The surface this nanobody covers on its target, a DsbA family protein, is made up of one face of a helix, the loop that follows it, and a second loop from earlier in the chain, with a small contribution from another helix.

Target sequence: MNAPLTLVEYGDYQCPYCGAAYPEVKKVQKNLGPELRFVFRNFPLTNIHEHAMTAAETAEAAAVQQKFWPMHDFLYEHQAGLGDPNIALSYAKKLGLDTQKFEREIAQHTYQKRIKEDFMSGVKSGVNGTPTFYVNGVRHDGEAVAKALIEALGNSKQ

Starting nanobody (VHH) sequence: QVQLQESGGGLVQAGDSLRLSCAASGRTRGIFTMGWFRQAPGKEREFVAGIILTFGYTHYADFVKGRFTISRDNVKNTVYLQMNSLKPEDTAVYYCAAGRNLLGLDKAELYEYWGQGTQVTVSS

Backbone model:
Amino acid sequence: MNAPLTLVEYGDYQCPYCGAAYPEVKKVQKNLGPELRFVFRNFPLTNIHEHAMTAAETAEAAAVQQKFWPMHDFLYEHQAGLGDPNIALSYAKKLGLDTQKFEREIAQHTYQKRIKEDFMSGVKSGVNGTPTFYVNGVRHDGEAVAKALIEALGNSKQ
Amino acid sequence: QVQLQESGGGLVQAGDSLRLSCAASGRTRGIFTMGWFRQAPGKEREFVAGIILTFGYTHYADFVKGRFTISRDNVKNTVYLQMNSLKPEDTAVYYCAAGRNLLGLDKAELYEYWGQGTQVTVSS
């Protein structure tokens, strides 16, 4: 009987190290395919990343319209431009989102409580920076690169 | 380099209130936690209250619950300790601390920066 593999990332859309890990996670997902459940939890380091909270809110506003992963990918792929809200809005239009709802929810901080819950769950779990990965519930202290993550996921399968 | 300056200590009677302030200056970017510790004569330094600056998550020592409140003013880079219903056993030097480590809010060894302390004396 095979248990599902789970990779949890606590991440910050403005963190350069999370940006570097993003393509590595894509490699892990491609390698493991349907055997992998990938979970992303917001961990915005707002004391040092001015746009991290708004980016997290942008992803959550897309999530309630069933477009979390396209928006998540977009935010990391355009990390240098996170200070410009028109970029995410333009992409939201391309995705077919209800853009009035999308903009209102971001302006009203509708999802800030959920994002705070993600952040605090990270702190309680031992997250002290981003990115932090959990491999089947165990914190990964190795490198945030595809080879190391795939190896850790394979070892935890036993 | 981060500098911490406490103020607001003094002599009060049991049942009184005091508000301590801790102003942070210097290179405060990357400071994620601030806390209050205290040390009475002949005792070890003990945790009083701490705050994670990101969303204002707070933690208190058991002896403090319900009497003291830690808060912050993001604009002034200042953390406060409102101390109500003071007891003679609250008499101590109160120290402000700041750190980059989100874990162990109640562990003095994980704070990198410390103030000089402010004396609080509660007479019976």

On the target, the helical face carries Q112, I115, K116, F119, M120 and V123, and leads into the loop residues G126, V127 and N128. The earlier loop runs from F43 to I48, with M53 in a helix just beyond it. Numbering is sequential along each chain and follows no antibody scheme. All structures and binding effects described here are computed predictions, not experimental findings. Each candidate is made from the best design so far, called the template, and is compared with it. The first template is the starting nanobody, which cannot be placed on the target with confidence.

In the R100T variant, predicted recognition of the target is about equal to that of the template. The substitution trades a long, positively charged side chain in CDR3 for a short, neutral one. Neither version settles into a reliable pose, so there are no contacts to compare, and R100 stays.

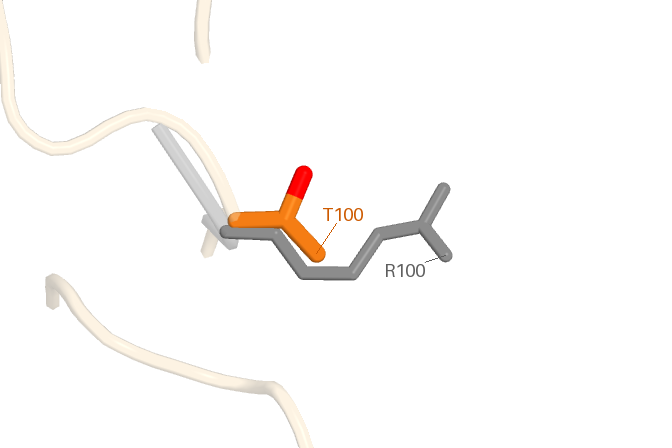
Close-up of R100T, with the old side chain in gray and the new one in orange; target residues are blue in the close-ups, but none is near enough to be drawn here. Only one of the repeated predictions is pictured each time, with dashes for its possible hydrogen bonds; only those that persist from model to model count as bonds in the text.

Y57R, in CDR2, is predicted to make the nanobody bind the target worse. An aromatic ring gives way to a flexible, charged side chain, but the placement of the binder is uncertain both before and after, and contacts cannot explain the decline. The template keeps Y57.

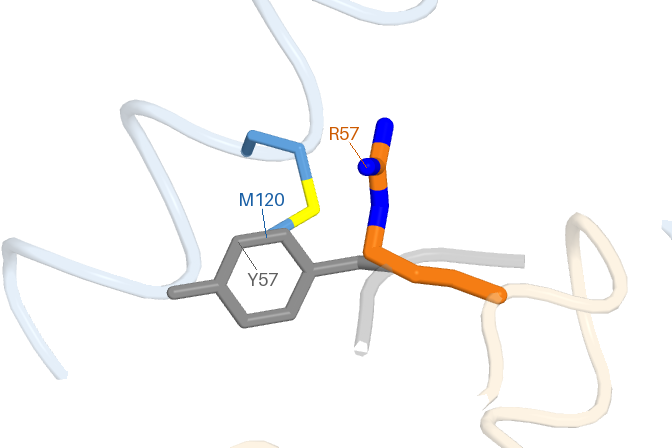
Y57R is shown with target residue M120.

When L103N is introduced into the template, modelled binding improves. With a small polar amide in place of leucine at this CDR3 position, the nanobody now has a credible pose, in which N103 lightly brushes target V123, G126, V127 and N128. Backbone groups tend to be exposed where a helix runs out into a loop, so this spot plausibly suits a hydrogen-bonding side chain better than a purely hydrophobic one. The L103N candidate becomes the template.

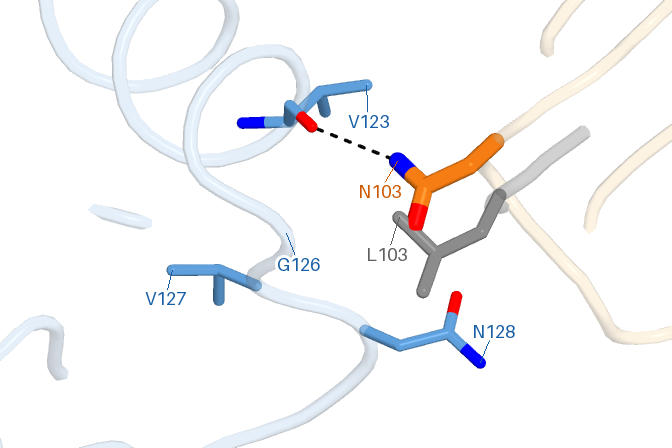
L103N is shown with target residues V123, G126, V127 and N128.

The next candidate combines F55I and L102A, which together hurt predicted binding severely. In the template, F55 of CDR2 lies against target P44, T46, M53, K116 and F119, bridging the earlier loop and the helical face. L102 of CDR3 rests on target F43, F119 and N128, and its backbone hydrogen-bonds to N128. The candidate has no dependable pose. Both substitutions remove hydrophobic bulk from well-packed positions, a likely cause of the loss, although their shares cannot be separated. Neither is kept.

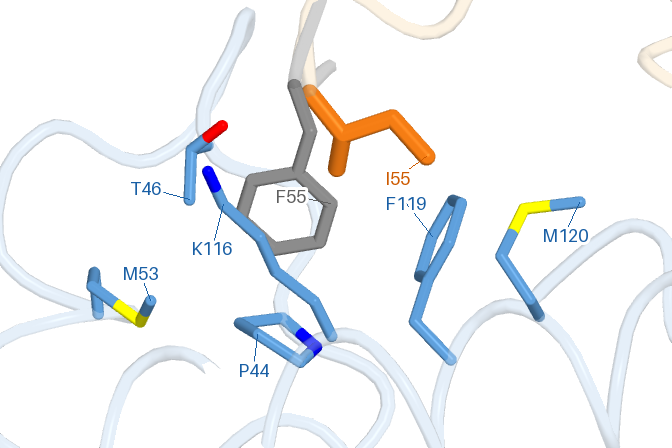
F55I is shown with the variant laid onto the earlier design's pose, among target residues P44, T46, M53, K116, F119 and M120.

In the N103I variant, computed recognition of the target is poorer than in the template. The light contacts that asparagine makes with target V123 and the loop from G126 to N128 give way to an uncertain placement. Isoleucine is aliphatic like the original leucine, so the result supports the inference that this position prefers a polar group. N103 stays.

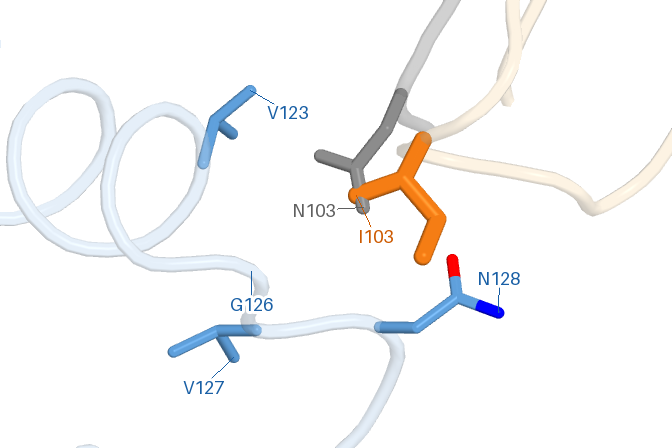
N103I is shown beside target residues V123, G126, V127 and N128.

With L102F, the nanobody is expected to bind the target much as the template does. Phenylalanine preserves the packing against target F43, F119 and N128 and the backbone hydrogen bond to N128, and it also reaches L45 and V123. The site evidently has room for a larger hydrophobic side chain, but the added contacts bring no clear predicted gain. The template retains L102.

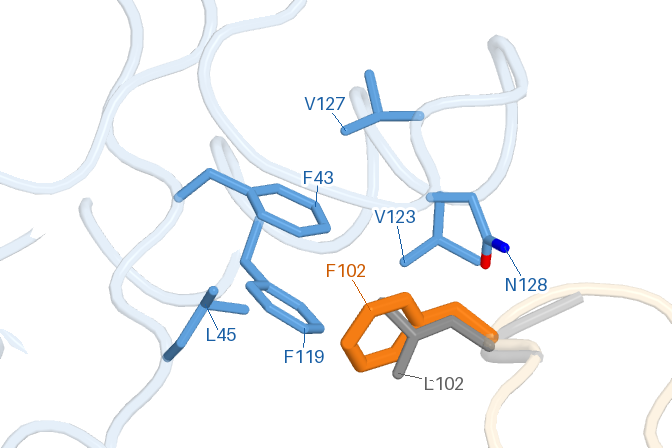
L102F is shown among target residues F43, L45, F119, V123, V127 and N128.

When F55Q is introduced into the template, predicted binding is greatly weakened. The ring that sits among target P44, T46, M53, K116 and F119 is replaced by a flexible polar amide, and the binder can no longer be placed reliably. This candidate isolates binder position 55 and shows that it matters in its own right. Glutamine probably cannot match the broad nonpolar face that phenylalanine offers to proline, methionine and another aromatic ring. F55 stays.

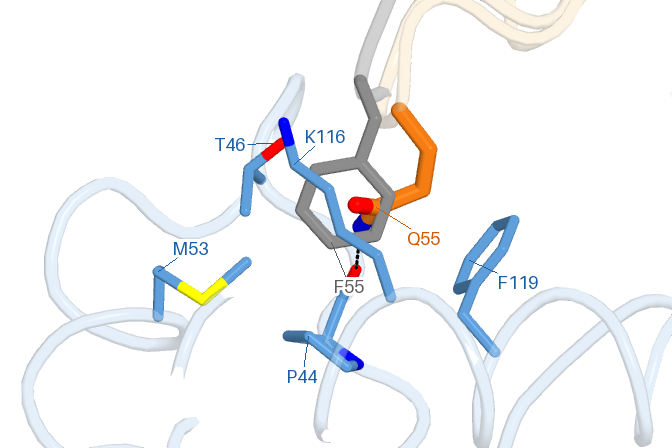
F55Q is shown with target residues P44, T46, M53, K116 and F119.

Binding is next evaluated for L53I with R100D, a pair that hurts it in the prediction. Both binder positions are marginal to the template's interface: L53 of CDR2 grazes target N47, and R100 grazes target N128. Even so, the candidate lacks a well-defined pose. Such faint contacts do not explain the result, which might instead reflect how a beta-branched residue or a reversed charge affects the binder's own loops. Neither substitution is carried forward.

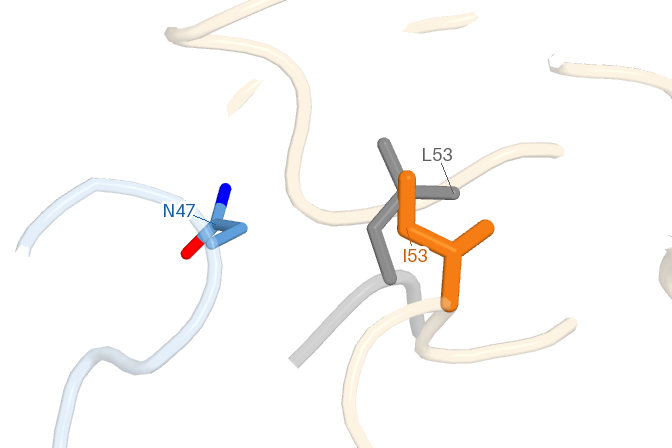
L53I is shown next to target residue N47.

In the N103F variant, modelled recognition of the target is far poorer than in the template. Where asparagine only skims target V123, G126, V127 and N128, phenylalanine brings a large, rigid ring, and no trustworthy pose remains. The loss is greater than with isoleucine, which suggests that bulk adds to the cost of losing polarity here. The template is unchanged.

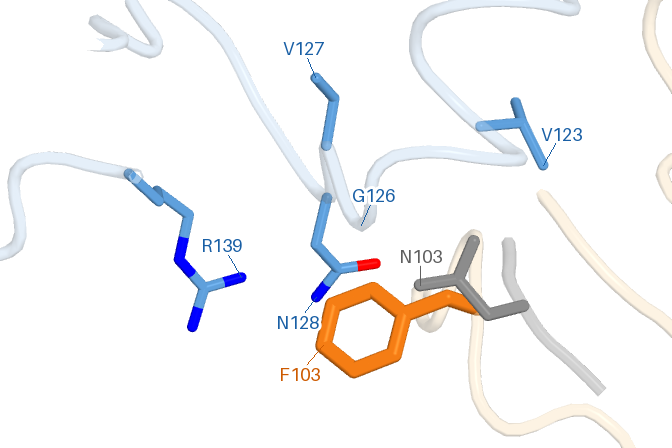
N103F is shown with target residues V123, G126, V127, N128 and R139.

R29Y and L53I together are predicted to make the nanobody bind worse. In the template, R29 of CDR1 lies against target I48 and hydrogen-bonds to its backbone, while L53 just reaches target N47. The candidate's position on the target is unresolved. Tyrosine may be unable to reproduce the reach and hydrogen-bond geometry of arginine, but L53I is also part of an earlier unfavorable pair, so either substitution could be responsible. Both are dropped.

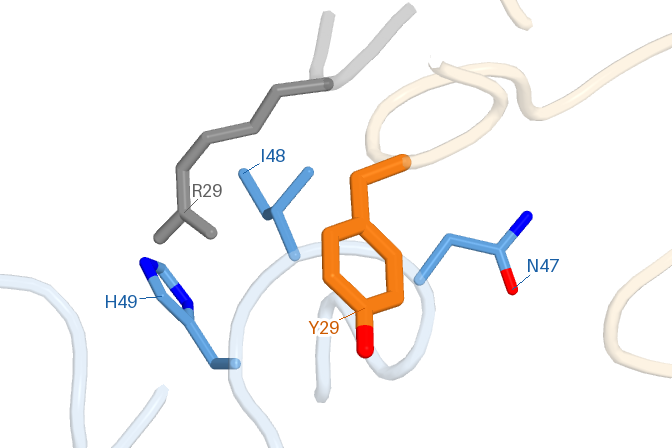
R29Y is shown with target residues N47, I48 and H49.

When R100Q and N103L are introduced into the template, computed binding is weakened. Binder R100 and N103 both make glancing contact with the target loop around N128, and with both replaced the pose becomes unreliable. N103L restores the starting leucine and so undoes the earlier gain, which could account for the result. The effect of R100Q alone is unknown, and neither is kept.

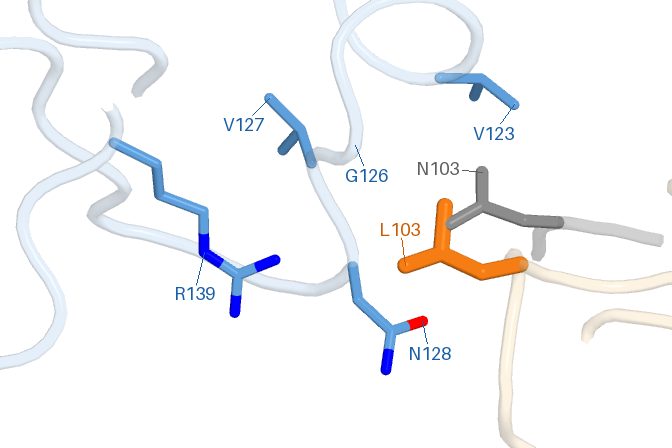
N103L is shown beside target residues V123, G126, V127, N128 and R139.

The next candidate carries T54I, in CDR2, which helps predicted binding. Threonine lies against target L45 and F119, with a hydrogen bond to N47 and another from its backbone to T46. Isoleucine keeps the L45 and F119 contacts and packs against N47, while neither hydrogen bond is seen. It has the same beta-branched shape with more nonpolar surface, and a better fit beside leucine and phenylalanine probably outweighs the lost polar interactions. T54I joins L103N in the template.

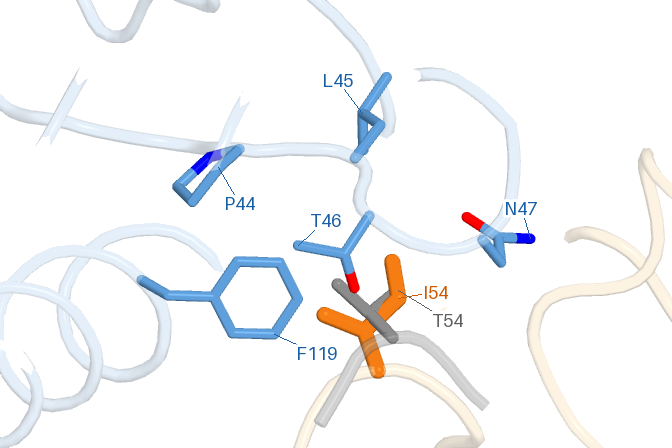
T54I is shown among target residues P44, L45, T46, N47 and F119.

In the Y57P variant, predicted recognition of the target is about level with that of the new template. Tyrosine hydrogen-bonds to the backbone of target K116 and leans on M120, whereas proline keeps only the M120 contact. Nearby, binder F55 gains contact with target I115 and loses it with T46. The tyrosine hydrogen bond therefore seems either dispensable or offset by this rearrangement. The candidate does not replace the template.

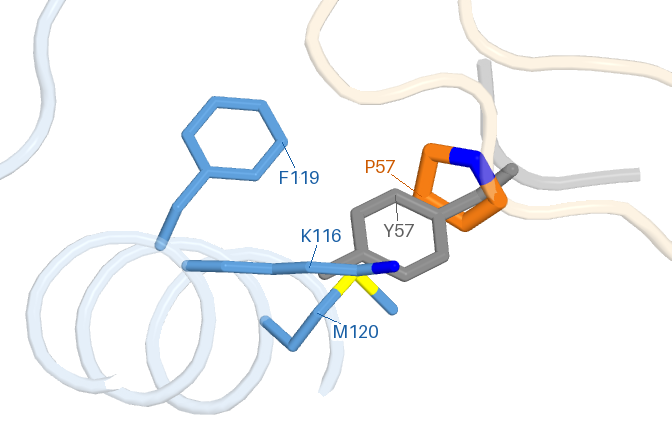
Y57P is shown with target residues K116, F119 and M120.

G30A combined with Y57N is expected to make the nanobody bind worse. G30 of CDR1 lightly touches target N47 and I48, while alanine there has no consistent contact. N57 still meets target M120 but lacks the hydrogen bond to the K116 backbone. Elsewhere, binder F55 loses its packing against target T46, and binder N103 its packing against G126. These scattered losses suggest a looser fit, which cannot be assigned to either substitution alone. Neither is kept.

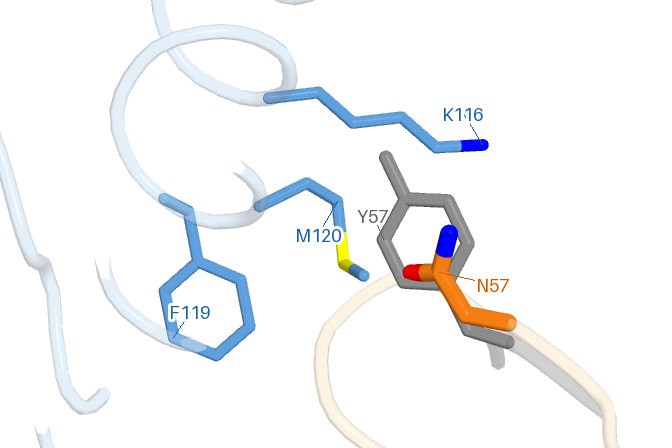
Y57N is shown beside target residues K116, F119 and M120.

When L102F and N103Y are introduced together, modelled binding is sharply weakened. In the current template, L102 contacts target F43, V123 and N128 and keeps its backbone hydrogen bond to N128, while N103 hydrogen-bonds to the backbone of target V123 and rests against G126. The candidate has no convincing pose. L102F alone is tolerated in an earlier template and N103F is very damaging, so the ring at position 103 is the likelier cause, though N103Y is not tested by itself. The template stays as it is.

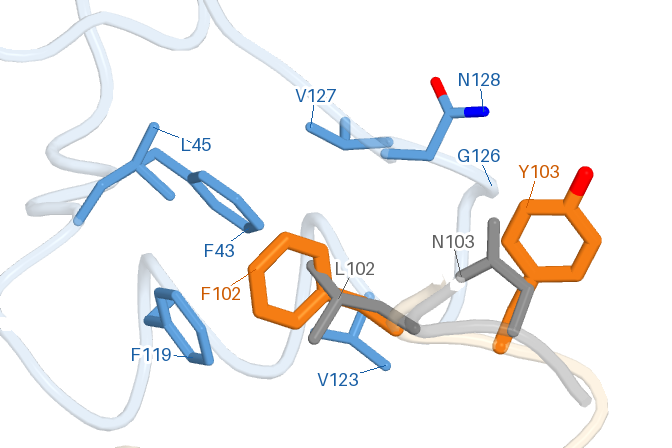
L102F and N103Y are shown with target residues F43, L45, F119, V123, G126, V127 and N128.

Binding is evaluated for G56D with Y57P, a combination that helps it in the prediction. Binder position 56 has no steady contact with the target as either glycine or aspartate. As before, P57 keeps the contact with target M120 and gives up the hydrogen bond to K116, and binder F55 exchanges target T46 for I115. Since Y57P alone is neutral in the same template, the gain appears to depend on G56D, either by itself or in concert with proline. The contacts do not explain it, but replacing a flexible glycine may help hold CDR2 in a suitable shape. Both substitutions are carried forward.

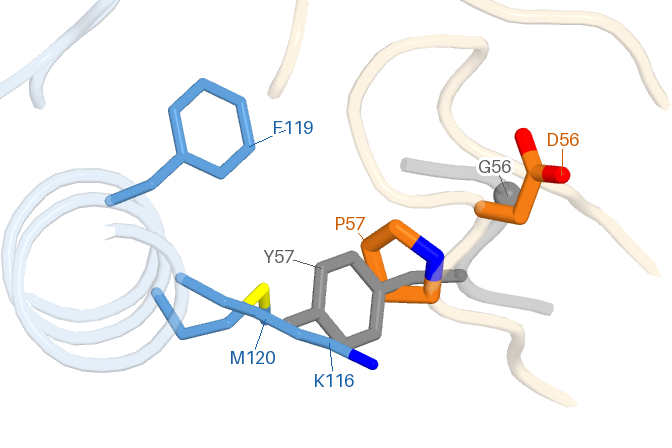
Y57P and G56D are shown with target residues K116, F119 and M120.

This candidate is the best design overall, and it differs from the start by T54I, G56D, Y57P and L103N. It is predicted to bind far better than the starting nanobody, although confidence in its modelled interface is only moderate.

Final sequence: QVQLQESGGGLVQAGDSLRLSCAASGRTRGIFTMGWFRQAPGKEREFVAGIILIFDPTHYADFVKGRFTISRDNVKNTVYLQMNSLKPEDTAVYYCAAGRNLNGLDKAELYEYWGQGTQVTVSS

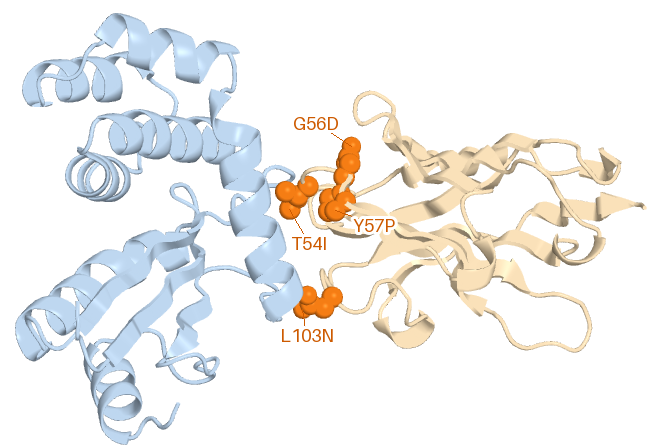
The whole final complex is shown with the target in pale blue, the binder in pale orange, and the side chains that differ from the start as orange spheres.

The predictions favor a binder that puts hydrophobic side chains around target F119 and polar groups along the flanking loops. CDR2 supplies much of the hydrophobic center. Binder F55 sits among target P44, M53, I115, K116 and F119, isoleucine is preferred to threonine at position 54 beside target L45, and binder I52 covers target F119 and V123. Aspartate at 56 with proline at 57 is favored as a pair, with the proline on target M120. From CDR3, leucine or phenylalanine at position 102 serves about equally well against target F43.

At the edges, the favored residue at binder position 103 is asparagine, small and able to hydrogen-bond to the backbone of target V123, while binder N101 and the backbone of L102 bond to target N128. CDR1 holds the other loop: the backbones of R29 and I31 bond to target N47, and R29 and F32 lie against target I48, although no single substitution tests these contacts. The predictions argue against arginine at position 57, and most strongly against giving up the aromatic ring at 55 or placing a hydrophobic side chain, especially a bulky aromatic one, at 103.